Nanobody substitutions against a bacterial anti-sigma factor antagonist

The target is a bacterial anti-sigma factor antagonist, with this sequence: MDSNKFTEQELTGHISLITLGNMLDNYNAEQLVQAILRAQERDFKYIIIDCERLEFLSSAGVGAILGTIETSRESGGDIILCNLSGTIAHVLQVLDLHDFLTTAATRQEALAICGAKQGSPS

The binder is a nanobody, numbered sequentially along its chain rather than by an antibody scheme, and it starts as: DVQLQASGGGSVQAGGSLRLSCVASQNIFSKSLNGWYRQVPGSQRERVALIARRFTLYAGSVEGRFTISRDNAKNSIYLQMNNLKPEDSAVYYCRAGNGKSYWGQGTQVTVSS

This is the structural model for those sequences.
């Protein structure tokens, strides 16, 4: 079984969930972009990226998230990262992105953020 | 409301350099996802460079030749364009986004052989 395979599924409240494998590199970054674009084309305004398995995040991976997040935010939604390991959280902190990106400790907290934001104008 | 003003375009020969500037009416670039985009007539606008906090990313066609930068004190972002090629000719637009998209009016870059 390919432990680095992405999965995509729809959650309650019209929220797209993308679950990452153990690395986000040059090949995976393009897969992530396509998964996000598919969700956005299906009018999912909130996209949760579950990073529980994620152990390695490249600049291409960061670029995939940043290169697509504006479409979600312009629609009144967001892309939310959850279950960040300490290592991955540190990468984002070094880039000074830790408070630019929306993060949650757990998937449940990410869902709660989506619920709270759906009542706010963008 | 935030307004962005792009400038610095012009005509140069291949191999030349230009520096584009984009000035915001308010302090927005420190907190937003910023970029430079370009468009030739009949084509879709393409992202050339992106800057958010300490992260930068470039289109493959300009990597190593173009540099995006931000000066928060001047409410400005810049695009330094070196070793320009005829295929870089386009109208260049700056953008800032933080839940809402703000665009500059564009500045023409023309690179002749």
């Amino acid at each position: 079984m390919d432990s680095n395979k992405f999965t995509e599924q729809e959650l309650t409240g019209h929220i797209s969930l993308i679950t990452l494998g153990n690395m986000l590199d040059n090949y995976n970054a393009e897969q992530l972009v396509q998964a996000i674009l598919r969700a956005q084309e299906r009018d999912f305004k909130y996209i949760i990226i579950d990073c529980e398995r994620l152990e390695f995040l490249s600049s291409a991976g960061v670029g995939a998230i940043l290169g697509t997040i504006e479409t979600s935010r312009e629609s009144g939604g967001d892309i939310i990262l959850c279950n960040l390991s300490g290592t991955i959280a540190h990468v984002l902190q070094v880039l000074d992105l830790h408070d630019f990106l929306t993060t949650a400790a757990t998937r449940q907290e990410a869902l709660a953020i989506c619920g709270a934001k759906q009542g706010s104008p963008s | 409301d935030v307004q962005l003003q792009a400038s610095g375009g012009g005509s140069v020969q291949a191999g030349g350099s230009l520096r584009l500037s984009c000035v915001a009416s308010q302090n927005i670039f420190s907190k937003s996802l910023n970029g430079w985009y370009r468009q030739v007539p009949g084509s879709q606008r393409e992202r050339v460079a992106l800057i958010a906090r300490r992260f930068t990313l470039y289109a493959g066609s300009v990597e190593g030749r173009f540099t995006i930068s931000r000066d928060n004190a001047k409410n400005s972002i810049y695009l330094q364009m070196n070793n320009l090629k005829p295929e870089d000719s386009a109208v260049y637009y700056c953008r800032a986004g933080n839940g809402k998209s703000y665009w500059g009016q564009g500045t023409q870059v023309t690179v002749s052989s």

All structures and effects on binding described here are computed, and none has been measured.

What does L33T, in the binder's CDR1, do to the starting design? Predicted binding is much stronger, and this mutant becomes the best design so far. The leucine lies against the target's L66, E70 and F100, whereas the smaller, more polar threonine only grazes those residues and I69. Elsewhere, the binder's F55 reaches target L95, and the CDR3 backbone forms hydrogen bonds from G99 to target E70 and from S101 to target E74. The binder's R95 loses its hold on E70. One reading is that leucine crowds this spot and threonine lets CDR3 settle against the target's acidic side chains.

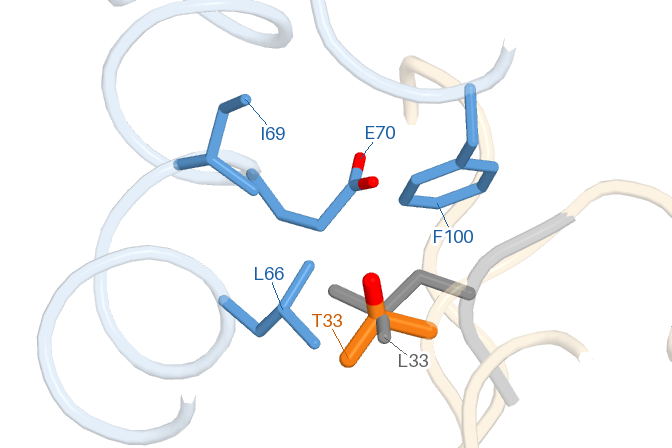
L33T beside target L66, I69, E70 and F100, with the old side chain in gray, the new one in orange and the target's residues in blue. Each close-up shows one of several predicted models, with close polar atoms joined by dashes; a bond that most other predictions lack is treated as absent in the text.

With T33 in place, how does F55V in CDR2 fare? Predicted binding is about the same, so F55 stays. The phenylalanine covers a largely nonpolar patch made of the target's S59, V62, G63, L66 and L95. Valine gives up S59 and G63, keeps the others and adds L97. The binder's T33 and R47 gain hydrogen bonds to target E70 and the G67 backbone, respectively, while its L50 leaves target L66 and its S101 loses the backbone bond to E74. These gains and losses seem to cancel.

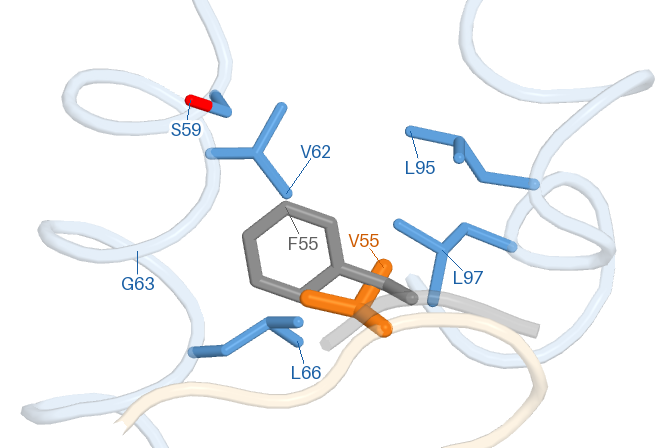
F55V with target S59, V62, G63, L66, L95 and L97.

What follows from F55L+R95S, which alters CDR2 and CDR3? The pair is predicted to diminish binding greatly and is dropped. Leucine still meets the target's S59, V62 and L66, but misses G63 and L95. Serine makes no lasting contact where the binder's R95 had a salt bridge to target E74, and the backbone bond from binder S101 to E74 also goes. Poorer coverage of the patch and the missing charge pair are both plausible causes, and this mutant cannot separate them.

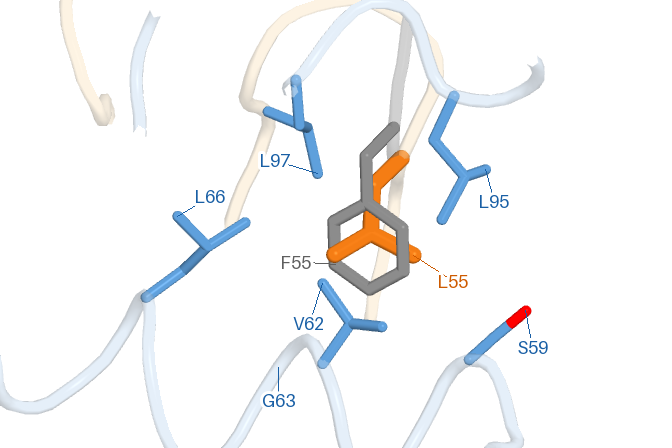
F55L with target S59, V62, G63, L66, L95 and L97.

How does the T33 design respond to A52V+L57E, both in CDR2? Predicted binding is stronger, and both substitutions join the best design so far. Alanine at binder position 52 touches target L66, while valine also reaches F100, bridging these hydrophobic side chains. At position 57, leucine rests on target S59, and glutamate merely skims S59, A60 and G63. The binder's T33 now leans on F100 and the backbone of its N98 bonds to target E70, although F55 loses target L95. Better filling by valine is an appealing explanation, but neither substitution is tested alone.

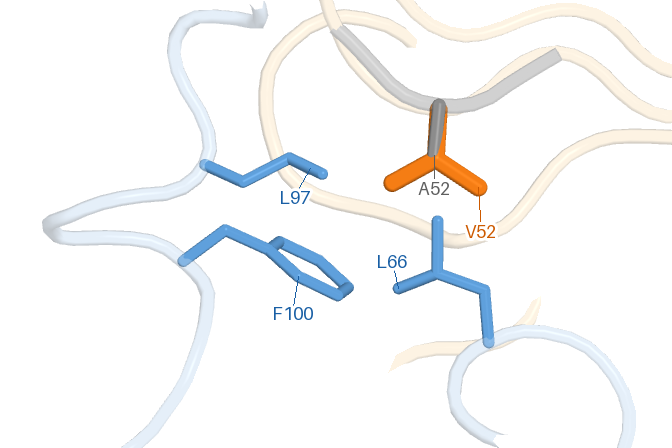
A52V with target L66, L97 and F100.

What happens when N98R is added in CDR3? Predicted binding is weaker, so the asparagine is kept. The binder's N98 makes a backbone hydrogen bond to target E70. Arginine might seem a natural partner for a glutamate, yet it forms no salt bridge and hardly meets E70 at all. The longer side chain may shift the loop enough to break the backbone bond.

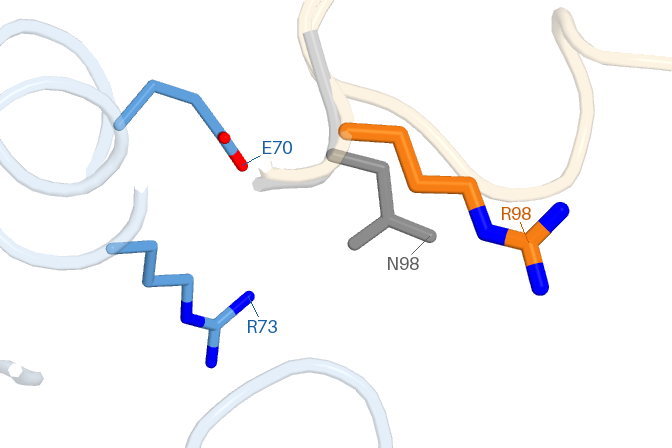
N98R with target E70 and R73.

What about G99R, at the next position in CDR3? Predicted binding is essentially unchanged, and G99 remains. The glycine's backbone bond to target E70 gives way to an arginine that lies along target R73, bonds to the backbones of R73 and G77, and forms a salt bridge with D78. The binder's T33 and R95 also gain polar contacts with E70. Against this, the new positive charge sits close to that of R73, and binder N98 loses its backbone bond to E70. Repulsion and the lost backbone bonds probably offset the additions.

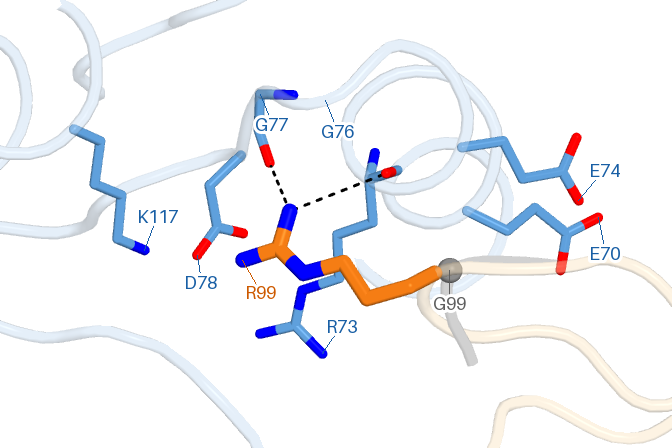
G99R with target E70, R73, E74, G76, G77, D78 and K117.

How does the CDR3 pair N98R+S101A compare with the best design so far? It is predicted to diminish binding and is set aside. Arginine again loses the backbone bond to target E70. Alanine lacks the hydroxyl with which the binder's S101 bonds to target E74, and binder L50 slips off target L66. Since N98R alone already weakens predicted binding, the share due to S101A is unclear.

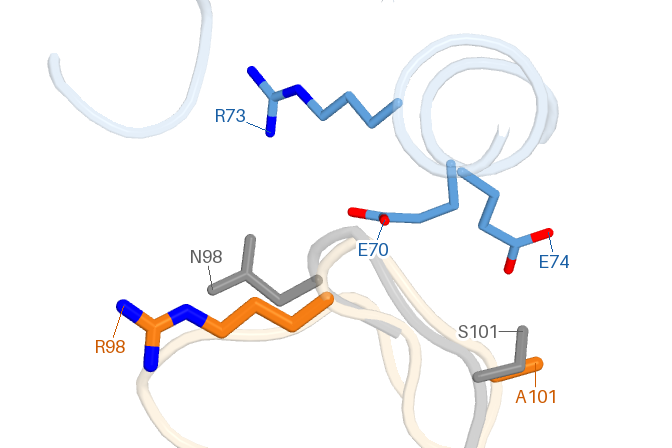
N98R+S101A with target E70, R73 and E74.

What is the effect of R53Y+E57W in CDR2? Predicted binding is much weaker, and neither substitution is kept. The binder's R53 is closely matched to a target loop: it forms salt bridges with D96 and D99, bonds to the D96 backbone and lies against D96, L97 and F100. Tyrosine still touches D96 and F100 but has no charge to pair with the aspartates. Tryptophan at binder position 57 makes only the glancing contacts that glutamate did. A new salt bridge from binder R54 to D96 and a contact from binder R47 to target G67 do not compensate. The contacts point toward the loss of R53, though the tryptophan may contribute.

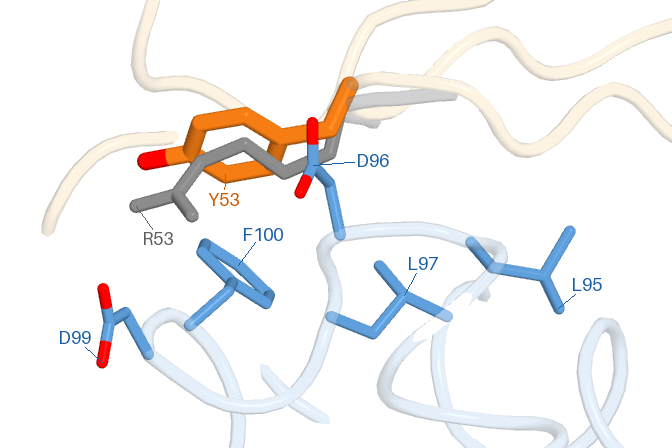
R53Y with target L95, D96, L97, D99 and F100.

What does S101G do by itself in CDR3? Predicted binding is weaker, so serine stays. Glycine cannot supply the side-chain hydrogen bond to target E74 and scarcely touches that residue. The binder's T33 picks up a bond to target E70, but this is not enough. The result suggests that the serine hydroxyl helps, although glycine may also loosen the loop.

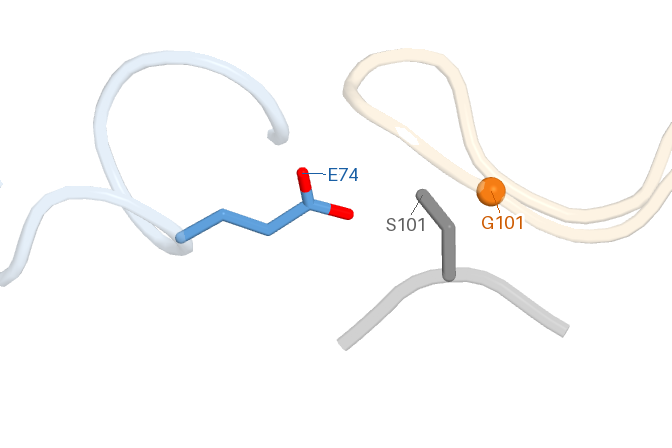
S101G with target E74.

How does F55D in CDR2 turn out? It is predicted to diminish binding sharply, and F55 is retained. The mutant's position on the target cannot be modelled with confidence, so its contacts are unknown. The phenylalanine covers the target's S59, V62, G63 and L66, a patch with no positive charge. Burying an aspartate there would probably cost it its surrounding water with little in return.

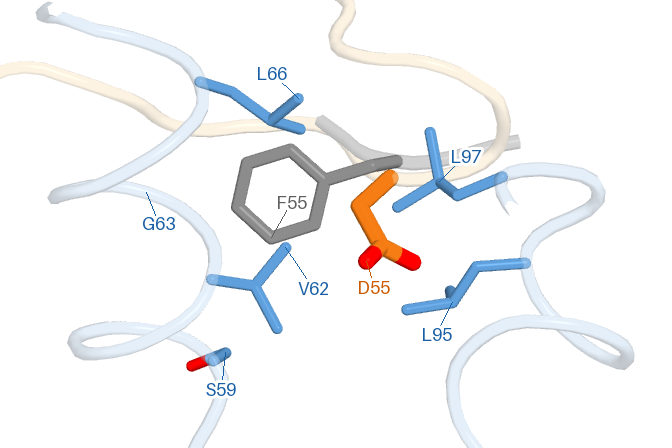
F55D, laid onto the earlier design's pose, with target S59, V62, G63, L66, L95 and L97.

What comes of T33G+F55Y, in CDR1 and CDR2? Predicted binding is weaker, and the pair is not carried forward. Glycine gives up the threonine's packing against target F100. Tyrosine keeps a ring on the target's V62, G63 and L66 and adds hydrogen bonds to the backbones of S59 and G63, while binder N98 gains one to target R73. The extra bonds bring no net benefit. Glycine may leave a gap, or the tyrosine hydroxyl may be costly to bury, and either could account for the result.

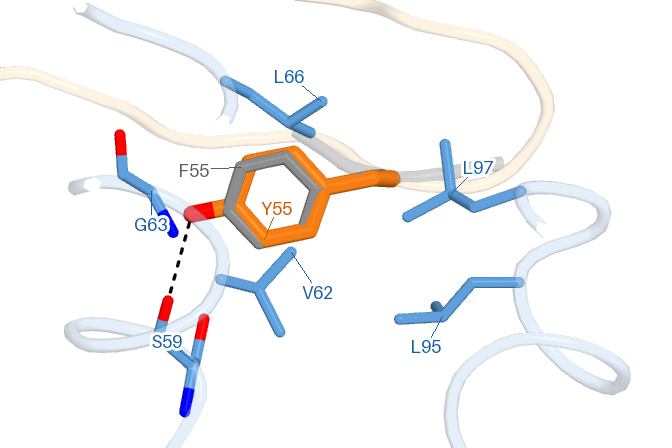
F55Y with target S59, V62, G63, L66, L95 and L97.

What does Y58L in CDR2 do? It is predicted to boost binding and becomes part of the best design so far. Neither tyrosine nor leucine at this binder position stays in touch with the target, so direct contacts do not explain the gain. An indirect effect on the shape of CDR2 is possible, but that is conjecture.

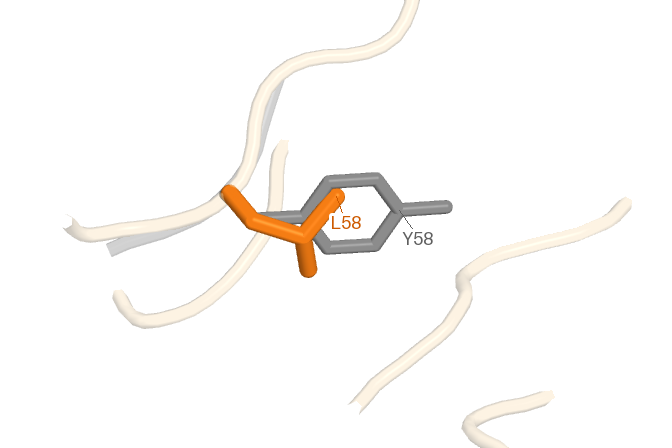
Y58L, with no target residue close enough to be drawn.

With L58 included, how does E57L+S101A, in CDR2 and CDR3, fare? Predicted binding is weaker, so E57 and S101 both remain. Leucine restores the contact between binder position 57 and target S59, and binder V52 reaches target L97. Alanine preserves the backbone hydrogen bond to target E74 but loses the side-chain bond. This agrees with the other mutants lacking the S101 hydroxyl, though the return to leucine could also matter.

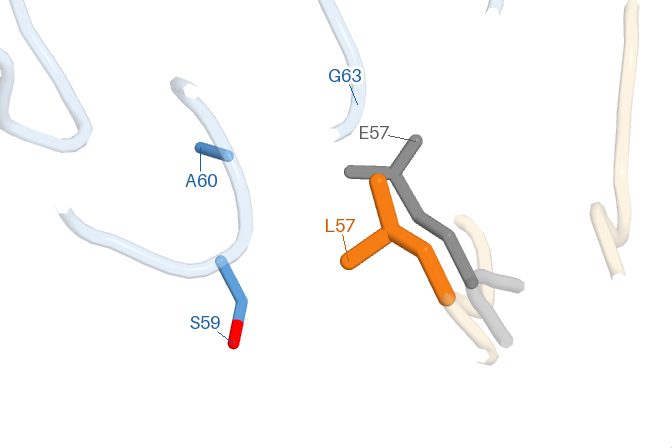
E57L with target S59, A60 and G63.

What is the result of F55M in CDR2? Predicted binding is much weaker, and phenylalanine stays. Methionine touches the target's S59, V62 and L66, trading G63 for L95. Valine also loses G63 without a predicted penalty, so that contact alone cannot explain the drop. Being hydrophobic is evidently not enough here. A rigid ring or a compact valine may sit on the patch better than a flexible chain.

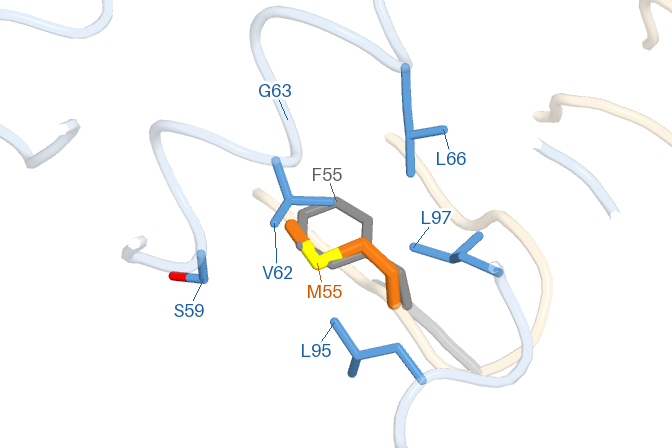
F55M with target S59, V62, G63, L66, L95 and L97.

How does R53G in CDR2 affect the design? It is predicted to diminish binding and is left out. Glycine only brushes the target's L95, D96 and L97. The arginine's salt bridges to target D96 and D99, its bond to the D96 backbone and its packing all disappear, and a new contact between binder V52 and target L97 does not make up for them. This single substitution supports the idea that a long, positive side chain suits the acidic loop.

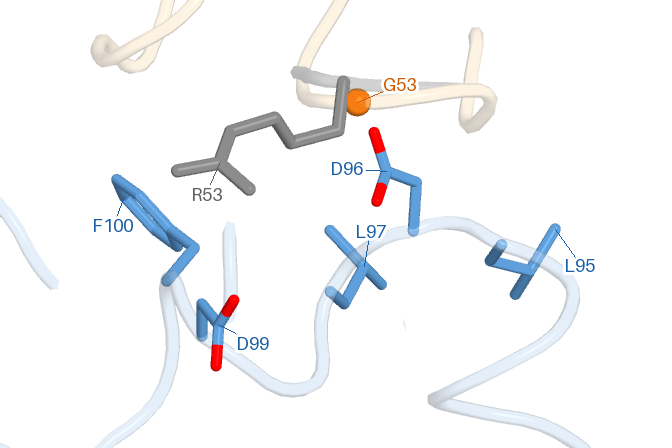
R53G with target L95, D96, L97, D99 and F100.

What happens with V52I in CDR2? Predicted binding is much weaker, so valine is kept. Isoleucine touches the same target residues, L66 and F100, and the contacts leave the size of the drop unexplained. Its additional carbon may overfill a space that valine fits closely.

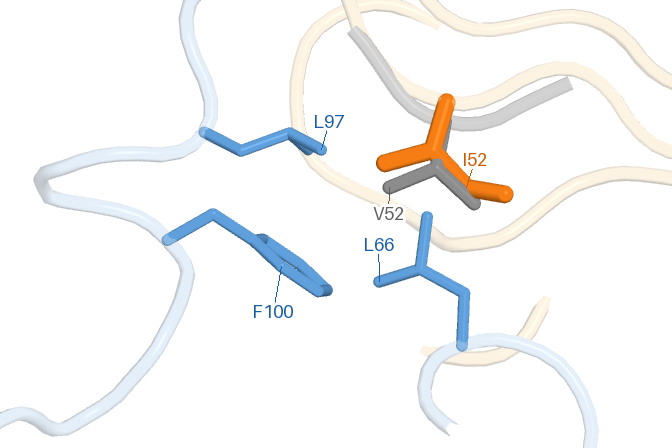
V52I with target L66, L97 and F100.

The best design overall carries L33T+A52V+L57E+Y58L. Its predicted binding is much stronger than that of the starting design, and its interface is modelled with confidence. Its sequence is: DVQLQASGGGSVQAGGSLRLSCVASQNIFSKSTNGWYRQVPGSQRERVALIVRRFTELAGSVEGRFTISRDNAKNSIYLQMNNLKPEDSAVYYCRAGNGKSYWGQGTQVTVSS

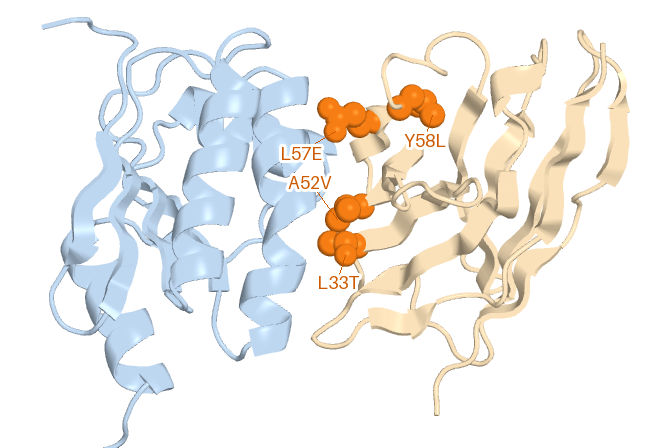
The whole final complex, with the target in pale blue, the binder in pale orange and the side chains that differ from the start as orange spheres.

On the target's hydrophobic surface, the predictions favor a close fit over added bulk. Binder position 55 covers target S59, V62, G63 and L66 well with phenylalanine, and valine does about as well, while methionine and aspartate are strongly disfavored. Around target L66 and F100, the favored binder residues are threonine rather than leucine at 33 and valine rather than isoleucine at 52, with L50 alongside. Leucine is preferred to tyrosine at binder position 58 for no visible reason, and glutamate at 57 is never tested on its own.

On the acidic surfaces, the predictions favor well-placed polar partners. Arginine at binder position 53 pairs with target D96 and D99, next to R54, which bonds to the backbones of target V94 and L95 but is never varied. In CDR3, the binder's R95 and the S101 hydroxyl engage target E74, while the backbones of binder N98, G99 and K100 hold target E70. The predictions argue against removing the R53 charge or the S101 hydroxyl, and against adding arginine simply because acids are nearby, since it weakens predicted binding at binder position 98 and brings no gain at 99.